# Designing a minibinder for a Nakamurella SRPBCC protein

The target is an SRPBCC domain-containing protein from Nakamurella sp. PAMC28650.

Target sequence: MVVTETVGASAATLFAVLTDPRRHVEIDGSGMLQADVTSRPISGVGQVFTMAMRYPSLGDYRTENHVLEFEPDRRIVWTTAREGRPPAGVQWGWTLEAVGPQETRVVHSYDWSNVVDPAVLARVSFPRVSAADLQTSVQHLAAAAGA

Starting binder: MSEVDRFIEALIEEVRKELDPEDAERAVAALKSFTPEEKRVLFAQAANKPEKVEQSKRVSLALKWAKYFPGNETAIRIVRIAKRYVKREGLKFQ

Here is the predicted structure of the unmutated complex.
């Protein structure tokens, strides 16, 4: 699931928001994110950041998000795990393509195609988000970056 | 031969190249046992189109992997190999 929108902000400013887990709650279009548990900025591949989550069938829980890809001002991808569990295979992605100094093409993705655990697939209805939720997250990101 | 059958045959070749012999033999045995529906589910998964198949069919495929492998590691590897092949060949899921 992928959405694309060009926004009126620099790639550097957008990426600064994306790498600050404290800002993730304000940009989230899904309603699942409740709070940042860790306050450290995201700085590279292999870093884990923890978020407090809510989802109707799961209640309150935490996710440990493992950074898989990190290209400053261009791209960040992480895979999500329930706290204390290995990643189930869900990936969240952001790609930023500067088209001008204050104009960036934002590509936002939610990918559940790597989920192979039968227990996860039986308990969790995928997708958990809509394309409209992803589009909302892009719009909130742009606003957070001053667009 | 259907596009889905060609995909599965090509995936068997890719799996033999990438997995160690024991895992490759079990993966090939699994892939050769796939029903037409299981082939389509894997193809949709590899094409990043999981929304194109019902989640009950994804559960069924996941249980198929579990018959051949203890845990999820090999199934994850096969899906990654399949995704790379689909992207390289420009294949489209209908």
């Amino acid at each position: 699931m992928v959405v694309t929108e060009t926004v009126g902000a620099s790639a550097a400013t957008l990426f600064a928001v994306l790498t600050d887990p404290r800002r993730h709650v304000e940009i989230d279009g899904s309603g699942m994110l409740q709070a940042d548990v860790t306050s450290r900025p995201i700085s590279g591949v292999g870093q884990v950041f923890t978020m407090a989550m809510r989802y109707p069938s799961l209640g309150d829980y935490r996710t440990e998000n493992h950074v898989l890809e990190f290209e400053p001002d261009r791209r960040i991808v992480w895979t999500t795990a329930r706290e204390g569990r290995p990643p189930a295979g869900v990936q969240w992605g952001w790609t930023l393509e500067a088209v001008g100094p204050q104009e960036t093409r934002v590509v936002h993705s939610y990918d559940w195609s790597n989920v192979v655990d039968p227990a996860v697939l039986a308990r969790v209805s995928f997708p958990r988000v809509s394309a409209a939720d992803l589009q909302t997250s892009v719009q909130h990101l742009a606003a957070a970056a001053g667009a | 031969m259907s596009e889905v059958d060609r995909f599965i045959e090509a995936l068997i070749e890719e799996v033999r190249k990438e997995l160690d012999p024991e895992d490759a033999e079990r993966a090939v045995a699994a892939l050769k046992s796939f029903t037409p529906e299981e082939k389509r589910v894997l193809f949709a998964q590899a094409a990043n189109k999981p929304e194109k198949v019902e989640q009950s069919k994804r559960v069924s495929l996941a249980l198929k992997w579990a018959k051949y492998f203890p845990g999820n590691e090999t199934a994850i590897r096969i899906v990654r190999i399949a995704k790379r092949y689909v992207k390289r060949e420009g294949l489209k899921f209908q």

Every structure and outcome here is a computer prediction, not a laboratory measurement.

## Variant 1

Binder Q55, in helix 4, hydrogen-bonds to the target backbone at L121, V124 and F126. What does Q55N do to predicted affinity?

Result: It lowers it, so the starting binder remains the working design. N55 bonds to target S125 and the F126 backbone, but its shorter side chain apparently cannot span the same stretch as glutamine.

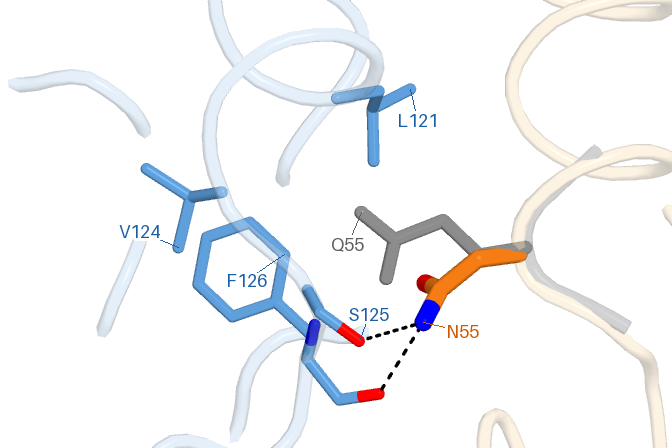
Q55N beside target L121 and V124 to F126, with the old side chain gray, the new orange and the target blue. Dashes in these pictures mark polar contacts in a single prediction; the text goes by what most predictions agree on, which may be fewer bonds.

## Variant 2

Binder Q45 (helix 3) and N48 (a loop) hydrogen-bond to target S113, while A75 (helix 5) rests against target V116. Is Q45L with N48L and A75P a predicted gain, loss or neutral change?

Result: A large loss. Neither leucine side chain can hydrogen-bond, and P75, though still against V116, may strain its helix. No single replacement can be blamed.

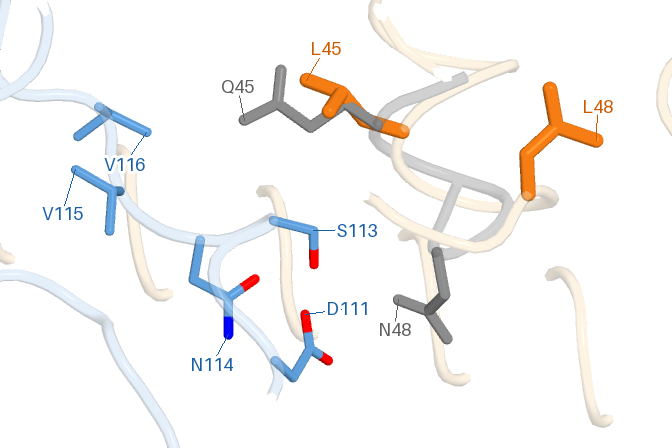
Q45L and N48L near target D111 and S113 to V116.

## Variant 3

Binder E51 (a loop) touches target W112, and A75 touches target V116. Binder R58 (helix 4) meets target L121 and bonds to the backbone of W112, S113 and V115. Would E51A, R58A and A75L together mature affinity?

Result: No, predicted affinity stays about flat, and the variant is dropped. A51 and L75 keep their partners, while A58 only grazes L121. The arginine's bonds seem dispensable, unless the other replacements compensate.

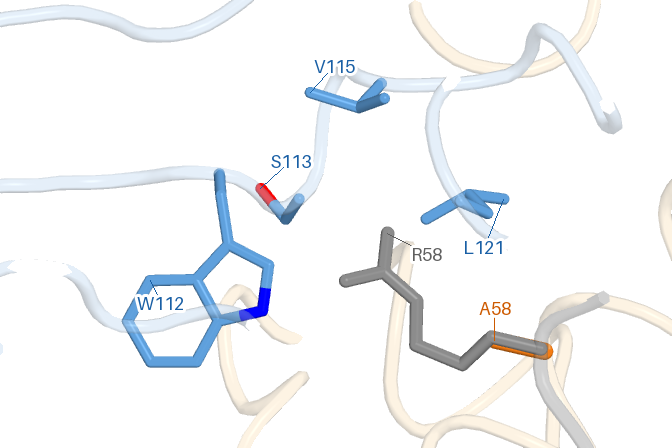
R58A with target W112, S113, V115 and L121.

## Variant 4

Binder N48 bonds to target S113, and L63 (helix 4) lies against target P118. Binder N72 (helix 5) touches target V116 and bonds to D117. With N48M, L63Y and N72F, does the variant bind more tightly than the working design?

Result: No, it is predicted to bind far less tightly. The model cannot place it reliably, so crowding by the new aromatic rings is only a guess.

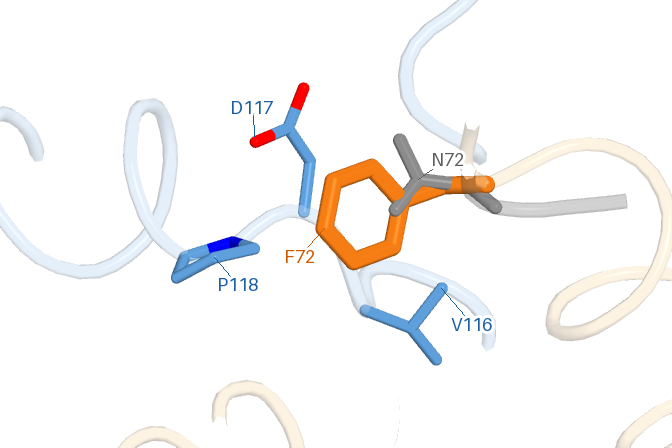
N72F beside target V116, D117 and P118.

## Variant 5

Binder N48 hydrogen-bonds to target S113. What consequence do you predict for target engagement from N48R alone?

Result: Probably stronger engagement, and this becomes the working design. R48 forms a salt bridge with target D111, and binder K83 gains a bond to target N114. Charge pairing may help, although simply removing the asparagine could also matter.

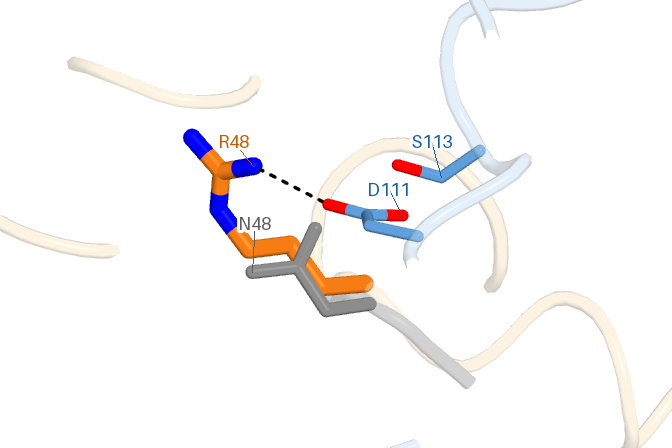
N48R with target D111 and S113.

## Variant 6

Binder Q45 bonds to the backbone of target S113. What does Q45K do to predicted affinity?

Result: It lowers it sharply, and the replacement is set aside. Lysine seems poorly tolerated in this version of the binder, but with the complex so uncertain, no contacts explain why.

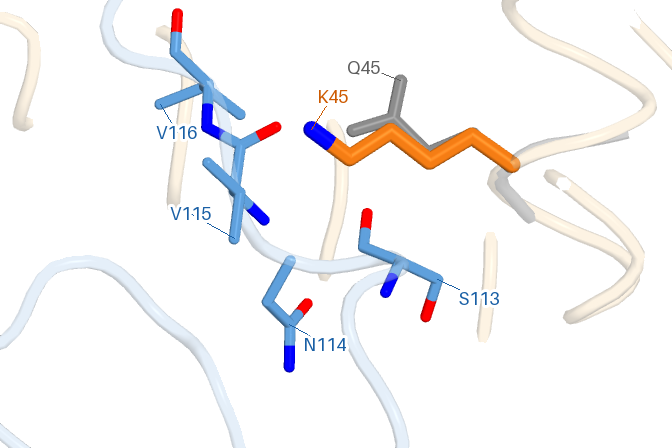
Q45K overlaid on the working design's pose, near target S113 to V116.

## Variant 7

Binder R48 pairs with target D111. Should R48A be labelled a gain, a loss or neutral for binding?

Result: Neutral in the prediction, so R48 stays. A48 only brushes target S113, which suggests that the salt bridge is optional and cannot fully explain the benefit of N48R.

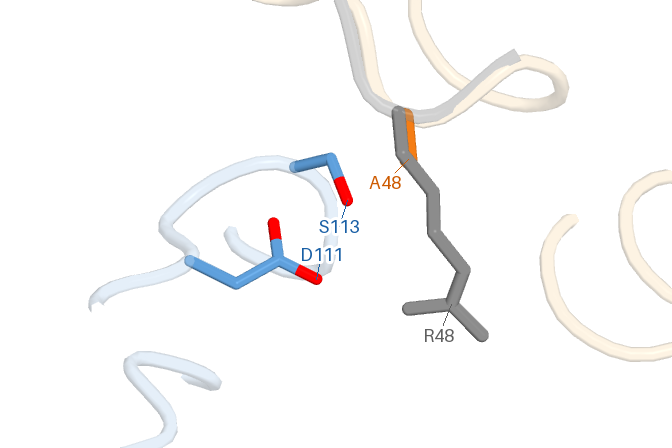
R48A with target D111 and S113.

## Variant 8

Binder Q45 bonds to target S113. In helix 4, binder V59 sits against target L121 and A122, and L63 against target P118. Would Q45K with V59I and L63K be affinity-maturing?

Result: No, predicted affinity erodes badly, and no dependable binding arrangement emerges. Q45K alone does similar damage, so little can be concluded about the other replacements.

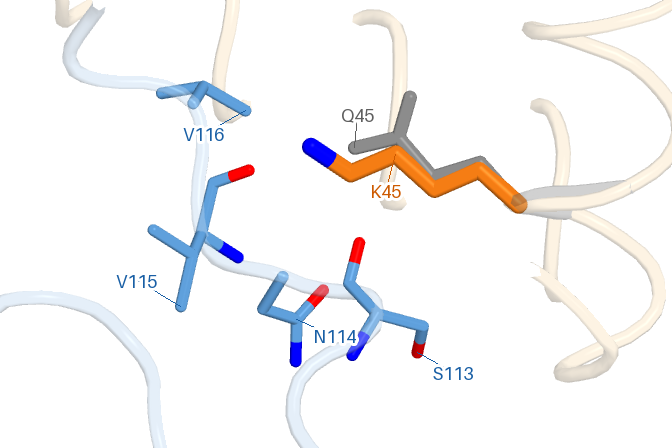
Q45K superimposed on the working design's pose, beside target S113 to V116.

## Variant 9

Binder Q45 bonds to target S113, and V59 meets target L121 and A122. Binder V79 (helix 5) skims target S113, N114 and V116. Do Q45K, V59I and V79I give tighter binding than the working design?

Result: No, binding is expected to be much weaker, and the placement is again uncertain. The slightly larger hydrophobic side chains apparently fail to rescue K45.

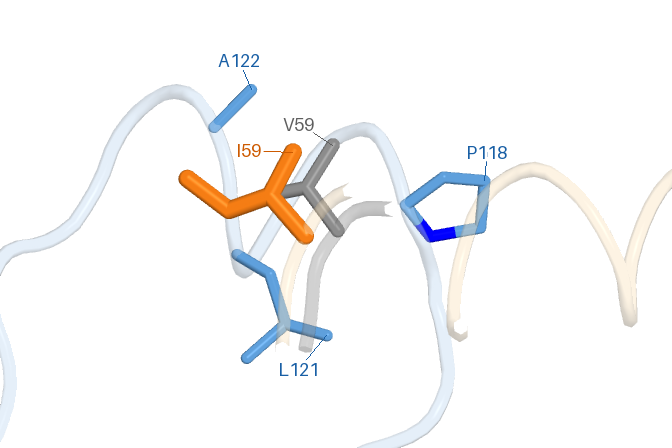
V59I overlaid on the working design's pose, with target P118, L121 and A122.

## Variant 10

Binder R58 bonds to the target backbone at W112 and V115 and, like V59, touches target L121. Binder N72 bonds to target D117. How do you expect R58L, V59I and N72T to affect engagement?

Result: It is probably stronger, and all three enter the working design. L58 and I59 both nestle against L121, T72 touches D117 without bonding, and binder Q55 now leans on target S125. Greasier packing around L121 may outweigh the lost hydrogen bonds, though no replacement is tested alone.

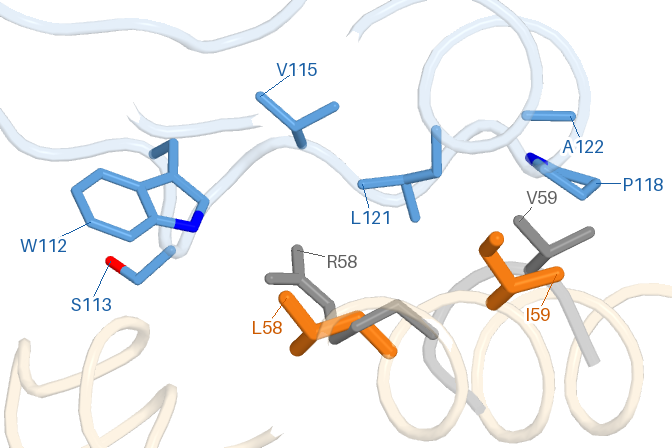
R58L and V59I among target W112, S113, V115, P118, L121 and A122.

## Variant 11

Binder L31 (helix 2) has no consistent target partner, R48 pairs with target D111, and T72 touches target D117. What do L31M, R48G and T72V do to predicted affinity?

Result: They lower it and are discarded. M31 stays clear of the target, G48 gives up the salt bridge, and V72 still meets D117. Since R48A is tolerated, glycine's flexibility or the missing hydroxyl beside aspartate are likelier causes than the lost bridge, but neither is isolated.

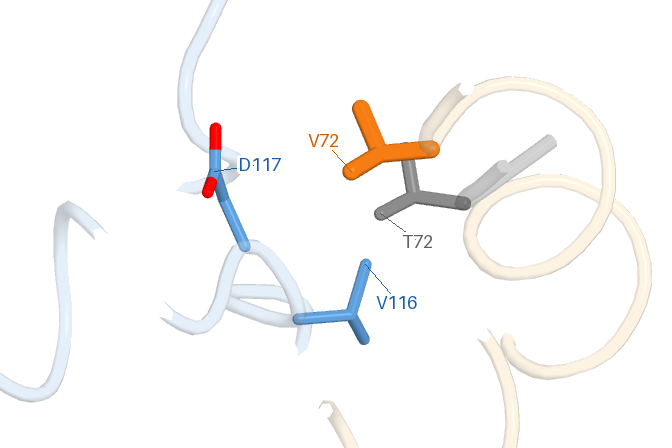
T72V beside target V116 and D117.

## Variant 12

Binder L58 presses against target L121. Is L58I a gain, a loss or neutral?

Result: A predicted loss. I58 touches both L121 and target W112, while binder E51 loses W112. Isoleucine branches closer to the backbone than leucine, so its shape may suit this helical site less well.

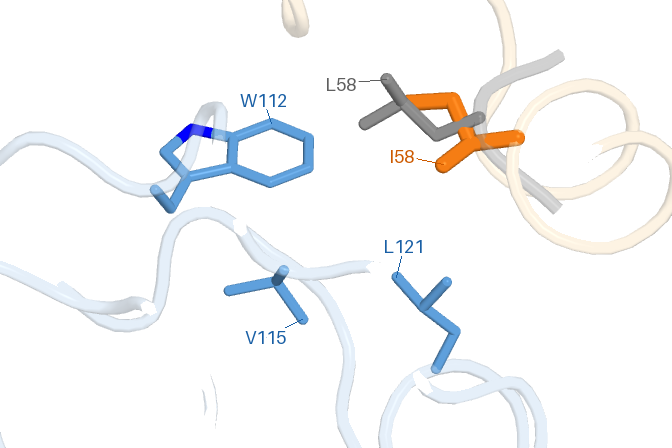
L58I with target W112, V115 and L121.

## Variant 13

Binder L58 makes a hydrophobic contact with target L121. Would L58N count as affinity-maturing?

Result: No, it erodes modelled affinity. N58 still reaches L121, but binder Q45 and Q55 lose their backbone bonds to target S113 and F126, respectively. A short polar side chain plausibly seats less well here, unsettling nearby contacts.

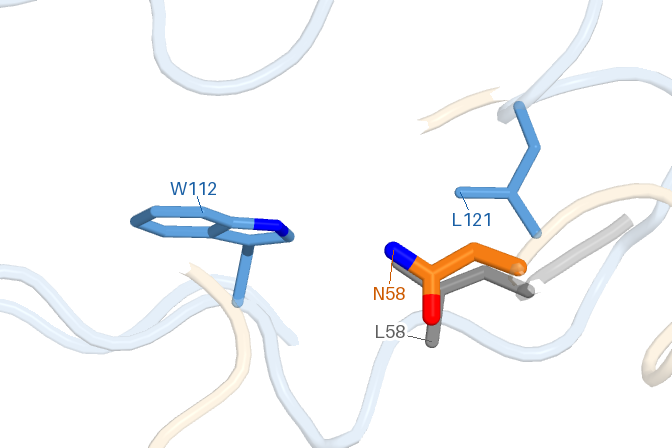
L58N with target W112 and L121.

## Variant 14

Binder Q55 bonds to the target backbone at L121, V124 and F126, while L58 and L63 touch target L121 and P118, respectively. Does the Q55N, L58R, L63E variant bind more tightly than the working design?

Result: No, less tightly in the model. R58 restores bonds to the target backbone at W112, S113 and V115, and E63 still meets P118, but N55 bonds only to L121. Q55N is harmful alone, so it probably contributes.

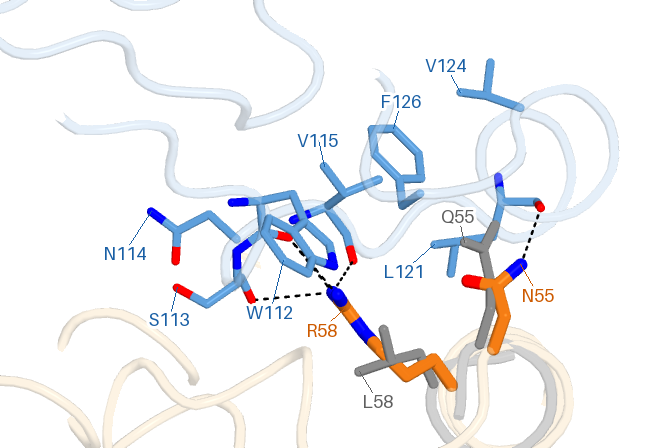
Q55N and L58R with target W112 to V115, L121, V124 and F126.

## Variant 15

Binder Q45 bonds to the backbone of target S113, I59 touches target L121, and L63 touches target P118. What do you predict for engagement after Q45K, I59Y and L63K?

Result: Probably stronger engagement, and all three are kept. K45 bonds to the target backbone at S113 and V115, Y59 covers target P118, L121 and A122, and K63 scarcely reaches P118. Lysine may now fit because binder R58, which bonded to the same stretch and could repel it, is gone. Y59 may also help, and the credit cannot be divided.

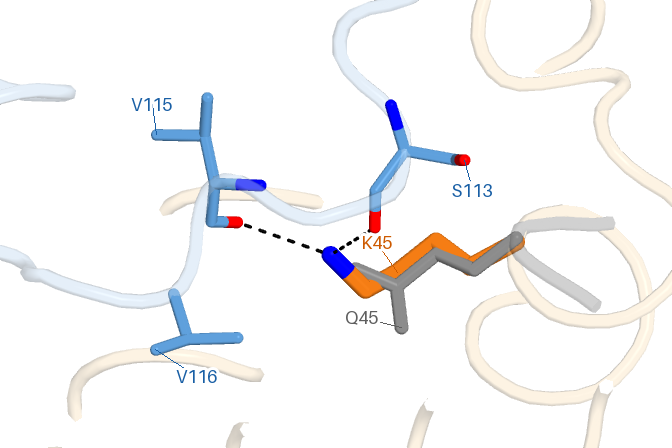
Q45K beside target S113, V115 and V116.

## The final design

Variant 15 is the best overall, carrying Q45K, N48R, R58L, V59Y, L63K and N72T. Its interface is modelled with confidence, and it is predicted to bind far better than the starting binder.

Final binder: MSEVDRFIEALIEEVRKELDPEDAERAVAALKSFTPEEKRVLFAKAARKPEKVEQSKLYSLAKKWAKYFPGTETAIRIVRIAKRYVKREGLKFQ

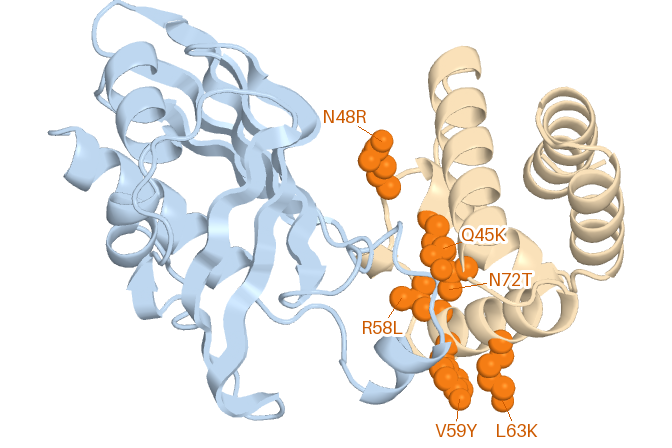
The final complex, with the target pale blue, the binder pale orange and the changed side chains as orange spheres.

## What this target wants

The predictions favor hydrogen bonds to the target's loops alongside hydrophobic cover for its short helix. Binder Q55 supplies the reach to bond along the target backbone at L121, V124 and F126. Binder K45 and K83 bond to target S113 to V115, while P50 and E51 rest on target W112. Binder R48 pairs with target D111, although alanine serves about as well.

Against target P118, L121 and A122, the favored binder residues are leucine at 58, a broad tyrosine at 59 and the unchanged A62. Binder T72, A75 and I76 cover target V116, with T72 also meeting D117.

The predictions disfavor asparagine at binder position 55, isoleucine or asparagine in place of L58, and K45 while R58 is present. The combinations containing P75, or Y63 with F72, are also best avoided, though their individual replacements remain untested.